# Mutating an antibody Fv against an EfeO-type cupredoxin-like protein

Target, an EfeO-type cupredoxin-like domain-containing protein from a Gemmatimonadales bacterium: MHRRSWILVFMLLLAGSACGGSRAETPGPDDNPVLVVVTNNYALAMEISVIGAGTTHRLGTVDPGTSGRFTVPPGMIGGGPLEFRANPPPRANERVQAQSGRILVAPGAIVDFVITPRLFNSTATLRP

Starting Fv: VH: EVQLQQSGPELVKPGASVKISCKASGYILFGIGFNWMKQSPEKSLEWIGEIDLGTGKTTDNQKFKAKATLTVDKSSSTAYMQLKSLTSEDSAVYYCARNRITYWGQGTSVTVSS VL: DIVLTQSPASLAVSLGQRATISCRASESVLYEGVNFLQWYQQKPGQPPKVLIYAADYLQSGVPARFSGSGSGTDFSLNIHPVEEDDIAMYFCQQFEKPPHTFGGGTKLEIK

Backbone model:
Amino acid sequence: MHRRSWILVFMLLLAGSACGGSRAETPGPDDNPVLVVVTNNYALAMEISVIGAGTTHRLGTVDPGTSGRFTVPPGMIGGGPLEFRANPPPRANERVQAQSGRILVAPGAIVDFVITPRLFNSTATLRP
Amino acid sequence: EVQLQQSGPELVKPGASVKISCKASGYILFGIGFNWMKQSPEKSLEWIGEIDLGTGKTTDNQKFKAKATLTVDKSSSTAYMQLKSLTSEDSAVYYCARNRITYWGQGTSVTVSS
Amino acid sequence: DIVLTQSPASLAVSLGQRATISCRASESVLYEGVNFLQWYQQKPGQPPKVLIYAADYLQSGVPARFSGSGSGTDFSLNIHPVEEDDIAMYFCQQFEKPPHTFGGGTKLEIK
């Protein structure tokens, strides 16, 4: 009988290579999205944006005391480091924001962006 | 979505201790604080304290410092509150909540009776 | 500790009318232009649920007939029009500084 079981073994090897990048189908941003999980510990709903690759993209809003998951636009992956930003709604006297600092991500990364209760210690980290 | 599941009701004798658990189901996030509240039979609410899941650091209400001990187990995504030297005044529903007291567990009834 | 005083303790309102609940703080809960005060609804047998954050922002999914107002030390929760589903306990809470105290609660009933 043929050991085209073969195909299973070969498919597993390709899958293993995909963890390190496939030659036929390099895992890219579209196939292996970058997620950012935002936890909002501030008193206001916060509008989340990602900055990088010469552009700013609005991701969505996270209510106070909640968490939200967002996909980073695939076109922003691989164009250098990203920065995540949280802004309060456009209302009078709102001048504060949270910024993650610059973070370099690869396809498939999960970023945790924690907005702190007073904003100034907010940070983003990669999940291990 | 993350859900908070608390341990079941406790019926205990005066002087005993009880340990209430609060498990976050799903994937746990960095920067999560677990808050604990007491609701008396008269429905008044009191904040007991907060513990950070990642660091284990606490912020305690001094009123409860001798009564309640907050801990976490990161590997199981579970926060714990131990209440000691129980009296009838400790009979209440105890809630855990995360992230600025927005998401609440279902509550754990503790009844202290002889 | 920042003491929150709610009034009234109990309120009976006809369907379709307005209910107003007051919360007064012993110290300001305003920090950098934001009021660190939330309003909760608690129906029998359930945990509390956030209605209003930062004094006057409506939580997602909460009906627009709920509104909050006030700043600093004096706050109000309004329900208009009152519906049968609004029978509950209502609490204010501050978290400007620990301990994060609650108001004594207001029971809303339909008369």
């Amino acid at each position: 009988m043929h050991r085209r079981s073969w195909i299973l073994v070969f498919m597993l090897l390709l899958a293993g290579s995909a963890c390190g990048g496939s030659r036929a189908e390099t895992p890219g941003p579209d196939d292996n999205p970058v997620l950012v999980v935002v936890t909002n510990n501030y008193a206001l709903a916060m509008e989340i944006s990602v900055i990088g690759a010469g552009t700013t993209h609005r991701l969505g809003t996270v209510d106070p005391g909640t968490s939200g998951r967002f996909t980073v636009p695939p076109g922003m992956i691989g164009g250098g480091p990203l920065e995540f930003r949280a802004n309060p709604p456009p209302r009078a006297n709102e001048r504060v924001q949270a910024q993650s600092g610059r973070i370099l991500v690869a396809p498939g990364a999960i970023v945790d962006f924690v907005i702190t209760p007073r904003l100034f210690n907010s940070t983003a980290t990669l999940r291990p | 979505e993350v859900q908070l599941q608390q341990s079941g009701p406790e019926l205990v004798k005066p002087g005993a201790s009880v340990k209430i658990s609060c498990k976050a189901s799903g994937y746990i996030l960095f920067g999560i604080g677990f808050n604990w509240m007491k609701q008396s039979p008269e429905k008044s609410l009191e904040w007991i304290g907060e513990i950070d899941l990642g660091t284990g650091k606490t912020t305690d209400n001094q009123k409860f410092k001798a009564k309640a001990t907050l801990t976490v187990d990161k590997s199981s995504s579970t926060a714990y509150m131990q209440l000691k030297s129980l009296t009838s005044e400790d009979s209440a529903v105890y809630y855990c909540a995360r992230n600025r007291i927005t998401y609440w567990g279902q509550g754990t009834s503790v009844t202290v009776s002889s | 500790d920042i003491v929150l005083t709610q009034s009234p303790a109990s309120l009976a309102v006809s369907l379709g009318q307005r209910a107003t609940i007051s919360c007064r703080a012993s110290e300001s809960v305003l920090y950098e232009g934001v009021n660190f005060l939330q309003w909760y609804q608690q129906k029998p047998g359930q945990p509390p649920k956030v209605l209003i954050y930062a004094a006057d922002y409506l939580q997602s999914g909460v009906p627009a007939r709920f509104s909050g107002s006030g700043s600093g030390t004096d706050f109000s929760l309004n329900i208009h029009p009152v519906e049968e589903d609004d029978i509950a306990m209502y609490f204010c809470q501050q978290f400007e500084k620990p301990p994060h105290t609650f108001g004594g609660g207001t029971k809303l009933e339909i008369k």

The heavy chain meets target strand residues V37, S67 and D112 and the loops around N41 and P64. The light chain surrounds target L44 and reaches R91 and R118. Numbering is sequential along each chain.

Every structure and effect here comes from computational prediction, not measurement. Each variant is compared with the parent sequence, the best design so far.

## Heavy-chain F to Y at position 30; light-chain E to D at position 96

The predicted binding outlook is positive, and both mutations are kept. Heavy-chain Y30 still touches target D112, adding R127 and a backbone hydrogen bond to T39. The shorter light-chain D96 preserves the salt bridge to target R118.

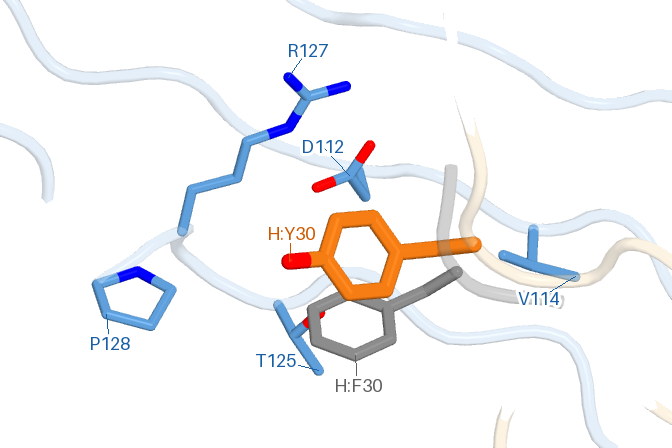
Heavy-chain F (gray) to Y (orange) at position 30, with target D112 and R127 (blue). Throughout, dashed lines are the polar contacts of just the one model drawn; the text follows the consensus of the predictions, so the two can differ.

## Heavy-chain G to V at position 31, I to L at 32; light-chain Y to H at 31

Modelled affinity decreases, so the parent sequence stays. Heavy-chain L32 reaches target N41, but V31 loses glycine's backbone hydrogen bond to it. Light-chain H31 gives up tyrosine's contact with target R118.

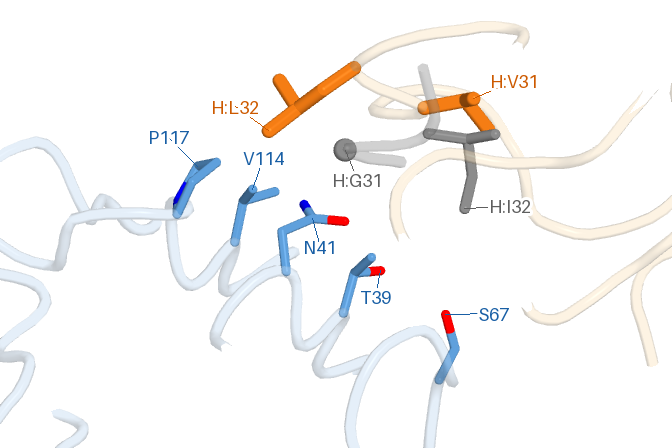
Heavy-chain G to V at position 31 and I to L at 32, near target N41.

## Heavy-chain Y to E at position 27, R to L at 100; light-chain F to H at 95

Predicted engagement intensifies, and all three carry forward. Heavy-chain E27 turns a glancing contact with target R69 into a salt bridge. Heavy-chain L100 trades target Y42 and A43 for P64, a plausible nonpolar partner, while light-chain H95 picks up A43. Their contributions cannot be separated.

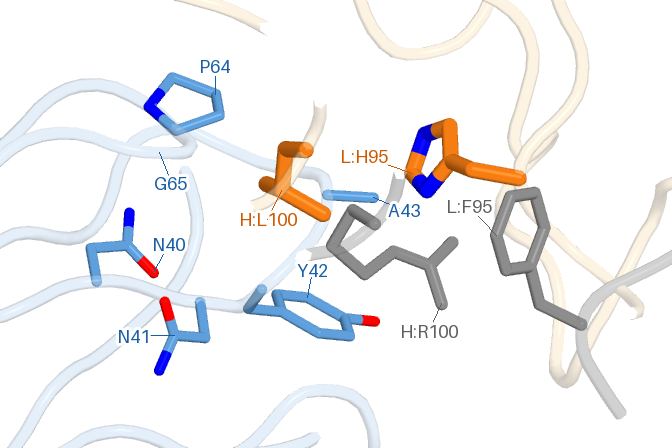
Heavy-chain R to L at position 100 and light-chain F to H at 95, near target A43 and P64.

## Heavy-chain E to Y at position 27, L to N at 100

The computed outcome is negative for binding, and the pair is dropped. Heavy-chain Y27 touches target V37 and R69 but forfeits the salt bridge. Polar heavy-chain N100 exchanges target P64 for a hydrogen bond to the Y42 backbone.

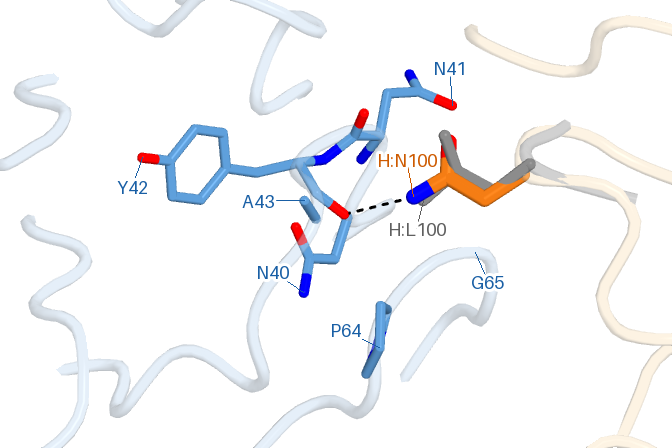
Heavy-chain L to N at position 100, near target Y42 and P64.

## Light-chain Y to I at position 31, V to A at 34

With these mutations, the binder's hold is expected to loosen greatly, so neither stays. Both smaller residues keep their partners and add target Y42. However, heavy-chain hydrogen bonds to target N41 and G65 disappear, suggesting a cost across the interface.

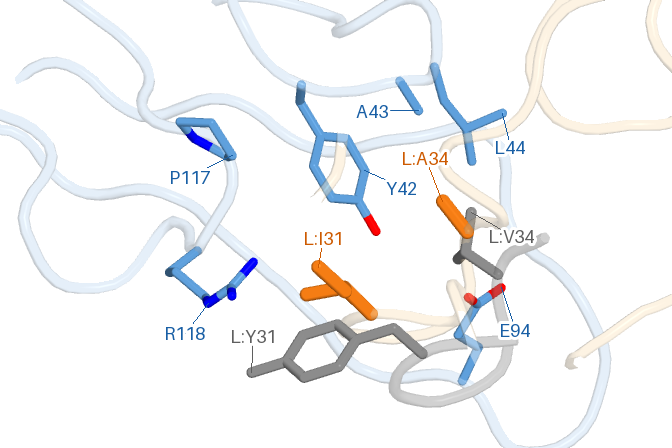
Light-chain Y to I at position 31 and V to A at 34, near target Y42, L44 and R118.

## Heavy-chain T to V at position 102; light-chain D to Y at position 56

This variant is predicted to bind less readily and is discarded. Heavy-chain V102 lacks threonine's hydroxyl and loses the hydrogen bond to the target G65 backbone. Uncharged light-chain Y56 loses the salt bridge to target R91.

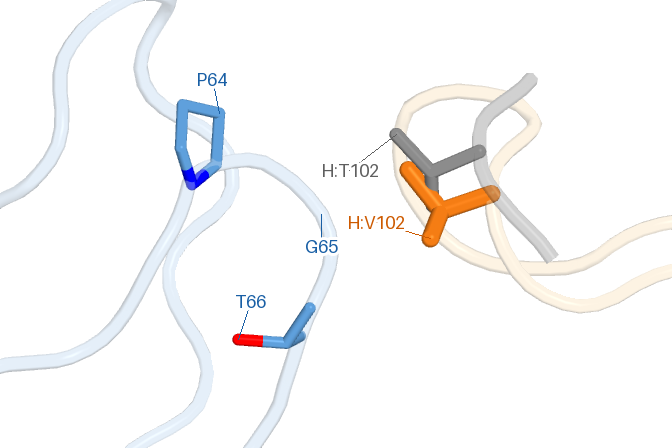
Heavy-chain T to V at position 102, near target G65.

## Heavy-chain Y to F at position 30, L to R at 100; light-chain D to E at 96

The predicted outlook is strongly negative, and these reversions are rejected. Heavy-chain F30 and light-chain E96 keep the same contacts, while heavy-chain R100 adds target Y42 and A43. The contacts do not explain the drop.

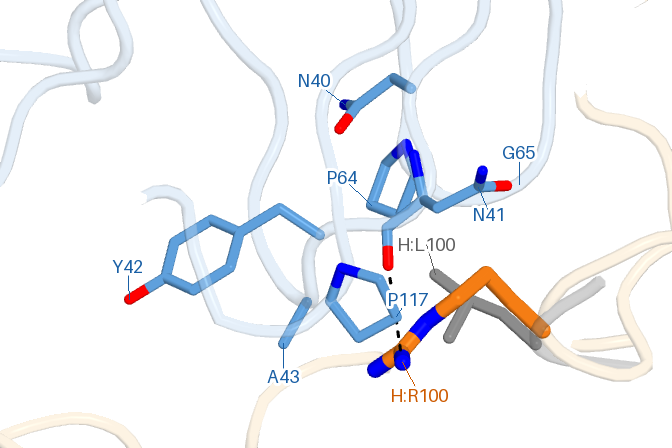
Heavy-chain L to R at position 100, near target Y42, A43 and P64.

## Heavy-chain R to K at position 98, L to M at 100

Modelled affinity falls sharply, leaving the parent sequence in place. Heavy-chain K98 loses arginine's hydrogen bond to target S67, and heavy-chain M100 leaves target P64 and G65 for Y42 and A43. Hydrogen bonds to target N41 and G65 also vanish.

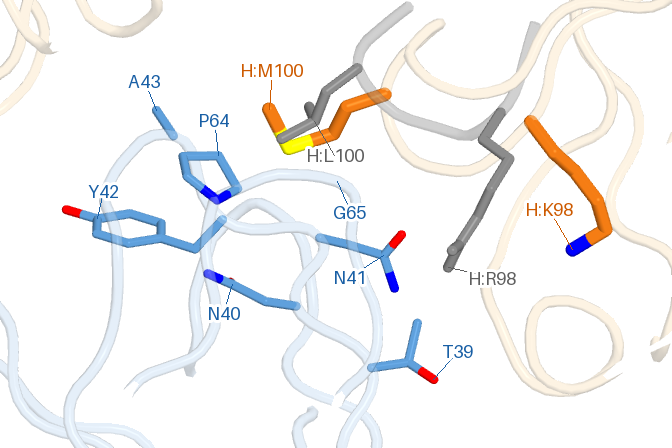
Heavy-chain R to K at position 98 and L to M at 100, near target N41 and P64.

## Heavy-chain E to Y at position 27, T to N at 102

Predicted engagement is about unchanged, and the parent sequence stands. Heavy-chain Y27 swaps the target R69 salt bridge for contact with V37. Heavy-chain N102 hydrogen-bonds to the target backbone at P64 as well as G65, possibly compensating.

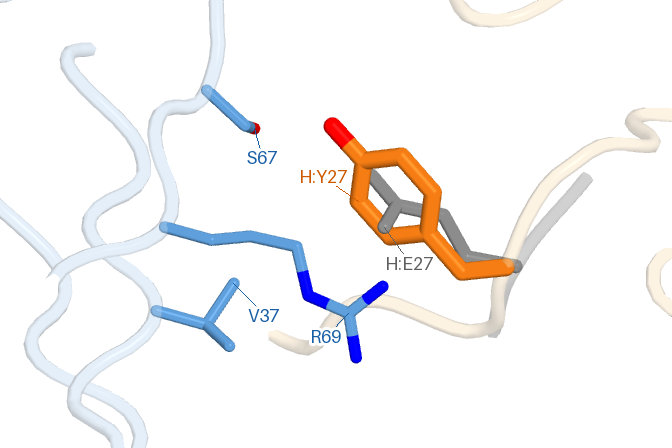
Heavy-chain E to Y at position 27, near target V37 and R69.

## Heavy-chain Y to T at position 30; light-chain G to T at 33, A to P at 54

The computed outcome is far worse for binding, and nothing is kept. Heavy-chain T30 loses the backbone hydrogen bond to target T39 and contact with D112. Light-chain P54 only grazes target L44, and light-chain T33 brushes the target around N93. The pose shifts, separating heavy-chain L100 from target P64 and G65.

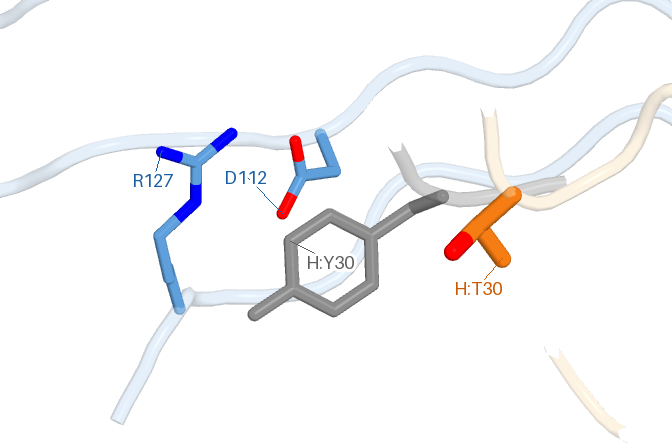
Heavy-chain Y to T at position 30, near target D112 and R127.

## Heavy-chain G to H at position 33, I to L at 101

With this pair, the hold is expected to tighten, and the variant becomes the parent sequence. Neither position steadily contacts the target, before or after. The hydrogen bond from heavy-chain T102 moves from the target G65 backbone to P64, so the benefit may come indirectly through loop shape.

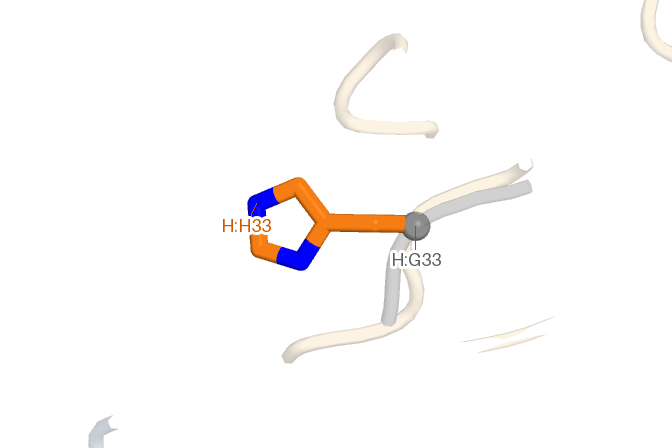
Heavy-chain G to H at position 33, with no target residue close enough to draw.

## Heavy-chain T to G at position 102; light-chain V to I at position 34

The binder is predicted to bind less readily, so both are dropped. Heavy-chain G102, lacking a side chain, loses target P64 and G65. Light-chain I34 still meets target L44, but light-chain A54 no longer does.

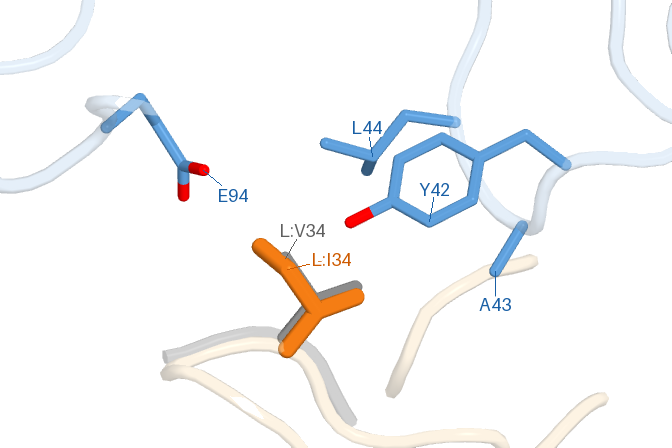
Light-chain V to I at position 34, near target L44.

## Heavy-chain E to S at position 27; light-chain G to Y at position 33

The predicted outlook is neutral, and neither is adopted. Heavy-chain S27 gives up salt bridges to target R69 and R127, while light-chain Y33 merely skims target N93. Those bridges appear dispensable here.

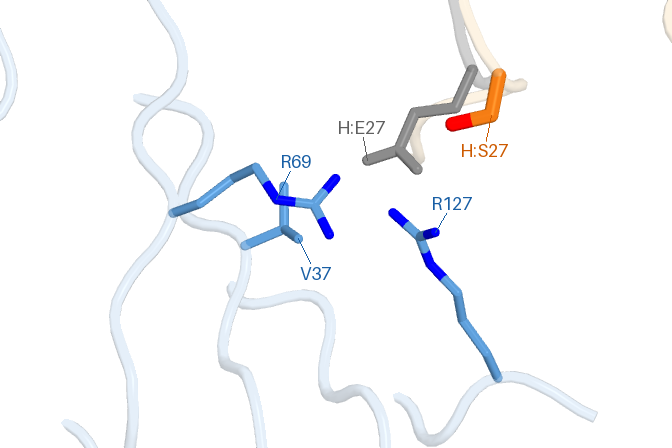
Heavy-chain E to S at position 27, near target R69 and R127.

## Heavy-chain E to S at position 27, I to T at 28; light-chain G to Y at 33

Modelled affinity is roughly maintained, and the parent sequence remains. The same salt bridges go, as does the heavy-chain Y30 hydrogen bond to target T39. Perhaps offsetting this, heavy-chain T28 touches target V37 and hydrogen-bonds to D112, and light-chain Y33 rests against target N93.

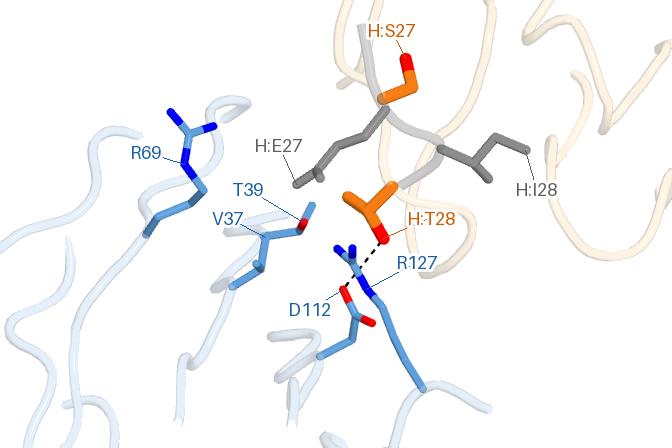
Heavy-chain E to S at position 27 and I to T at 28, near target V37, R69 and D112.

## Heavy-chain Y to N at position 30; light-chain Y to D at position 31

The computed outcome is about flat, so neither carries forward. Heavy-chain N30 keeps tyrosine's contacts and adds a hydrogen bond to target T125. Light-chain D31 replaces ring contact with target R118 by a salt bridge.

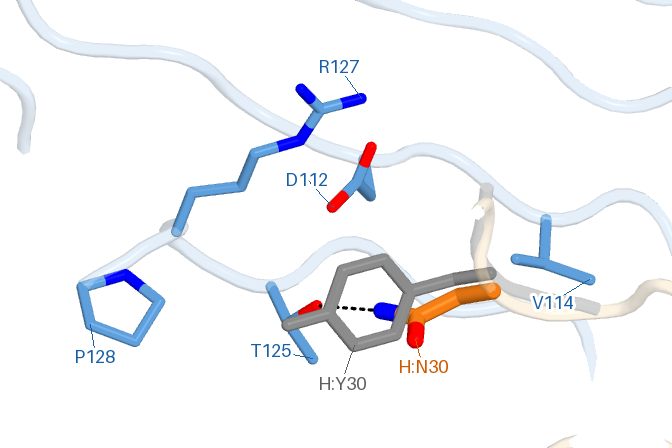
Heavy-chain Y to N at position 30, near target D112 and T125.

## Light-chain Y to W at position 31, Y to D at 57

The binder's hold is expected to stay similar, and the parent sequence is retained. The larger light-chain W31 keeps target R118 and adds Y42 and F120. Light-chain D57 loses target P89 and R91 and most contact with L44. Gain and loss may cancel.

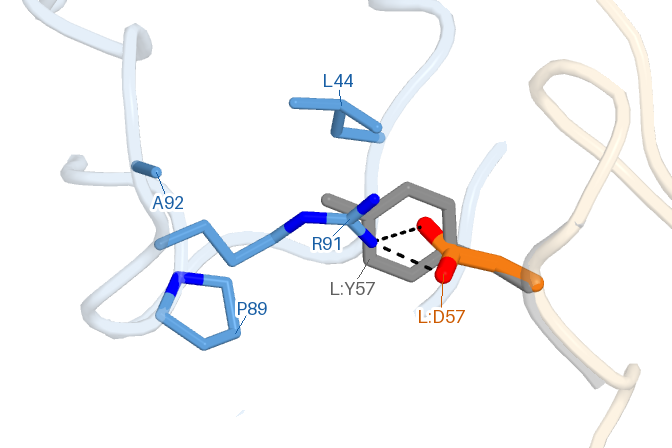
Light-chain Y to D at position 57, near target L44, P89 and R91.

## Heavy-chain L to N at position 100; light-chain Q to L at position 59

This variant is predicted to bind much as before and is not kept. Heavy-chain N100 leaves target N41 and P64 but hydrogen-bonds to the Y42 backbone. Light-chain L59 makes fuller contact with target D63.

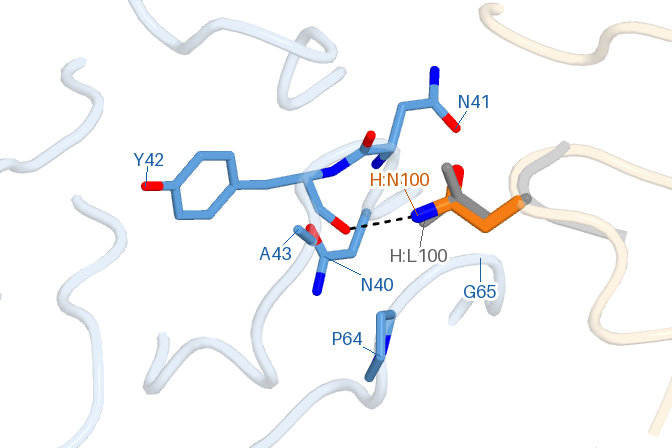
Heavy-chain L to N at position 100, near target Y42 and G65.

## The resulting design

The best design, predicted to bind far better than the start: VH: EVQLQQSGPELVKPGASVKISCKASGEILYGIHFNWMKQSPEKSLEWIGEIDLGTGKTTDNQKFKAKATLTVDKSSSTAYMQLKSLTSEDSAVYYCARNLLTYWGQGTSVTVSS VL: DIVLTQSPASLAVSLGQRATISCRASESVLYEGVNFLQWYQQKPGQPPKVLIYAADYLQSGVPARFSGSGSGTDFSLNIHPVEEDDIAMYFCQQHDKPPHTFGGGTKLEIK

It carries heavy-chain E27, Y30, H33, L100 and L101, and light-chain H95 and D96.

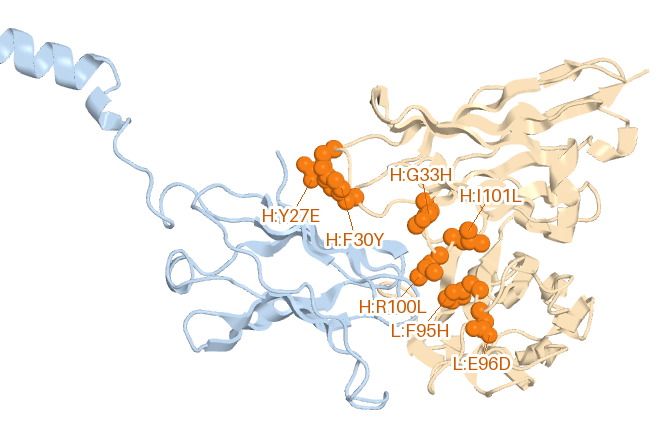
The final complex, with the target pale blue, the binder pale orange and mutated side chains as orange spheres.

No mutation is tested alone, so individual preferences are inferences. On the light chain, the predictions favor acidic residues at 56 and 96 facing target R91 and R118, with nonpolar or aromatic residues at 34, 53, 54 and 57 around target L44. Light-chain 31 accepts a large aromatic or an acid beside target R118.

On the heavy chain, they favor hydrogen bonds from 30, 31, 98 and 99 to target T39, N41 and S67, and a side-chain donor at 102 for the target backbone at P64 or G65. Heavy-chain L100 suits target P64, though asparagine is tolerated in one pairing. Heavy-chain E27 complements the target's arginines but is replaceable, while heavy-chain H33 and L101 help as a pair without steady contact.

The predictions disfavor combinations that remove the donor at heavy-chain 102, replace heavy-chain G31 or R98, put arginine or methionine at heavy-chain 100, or shrink light-chain 31 and 34 together.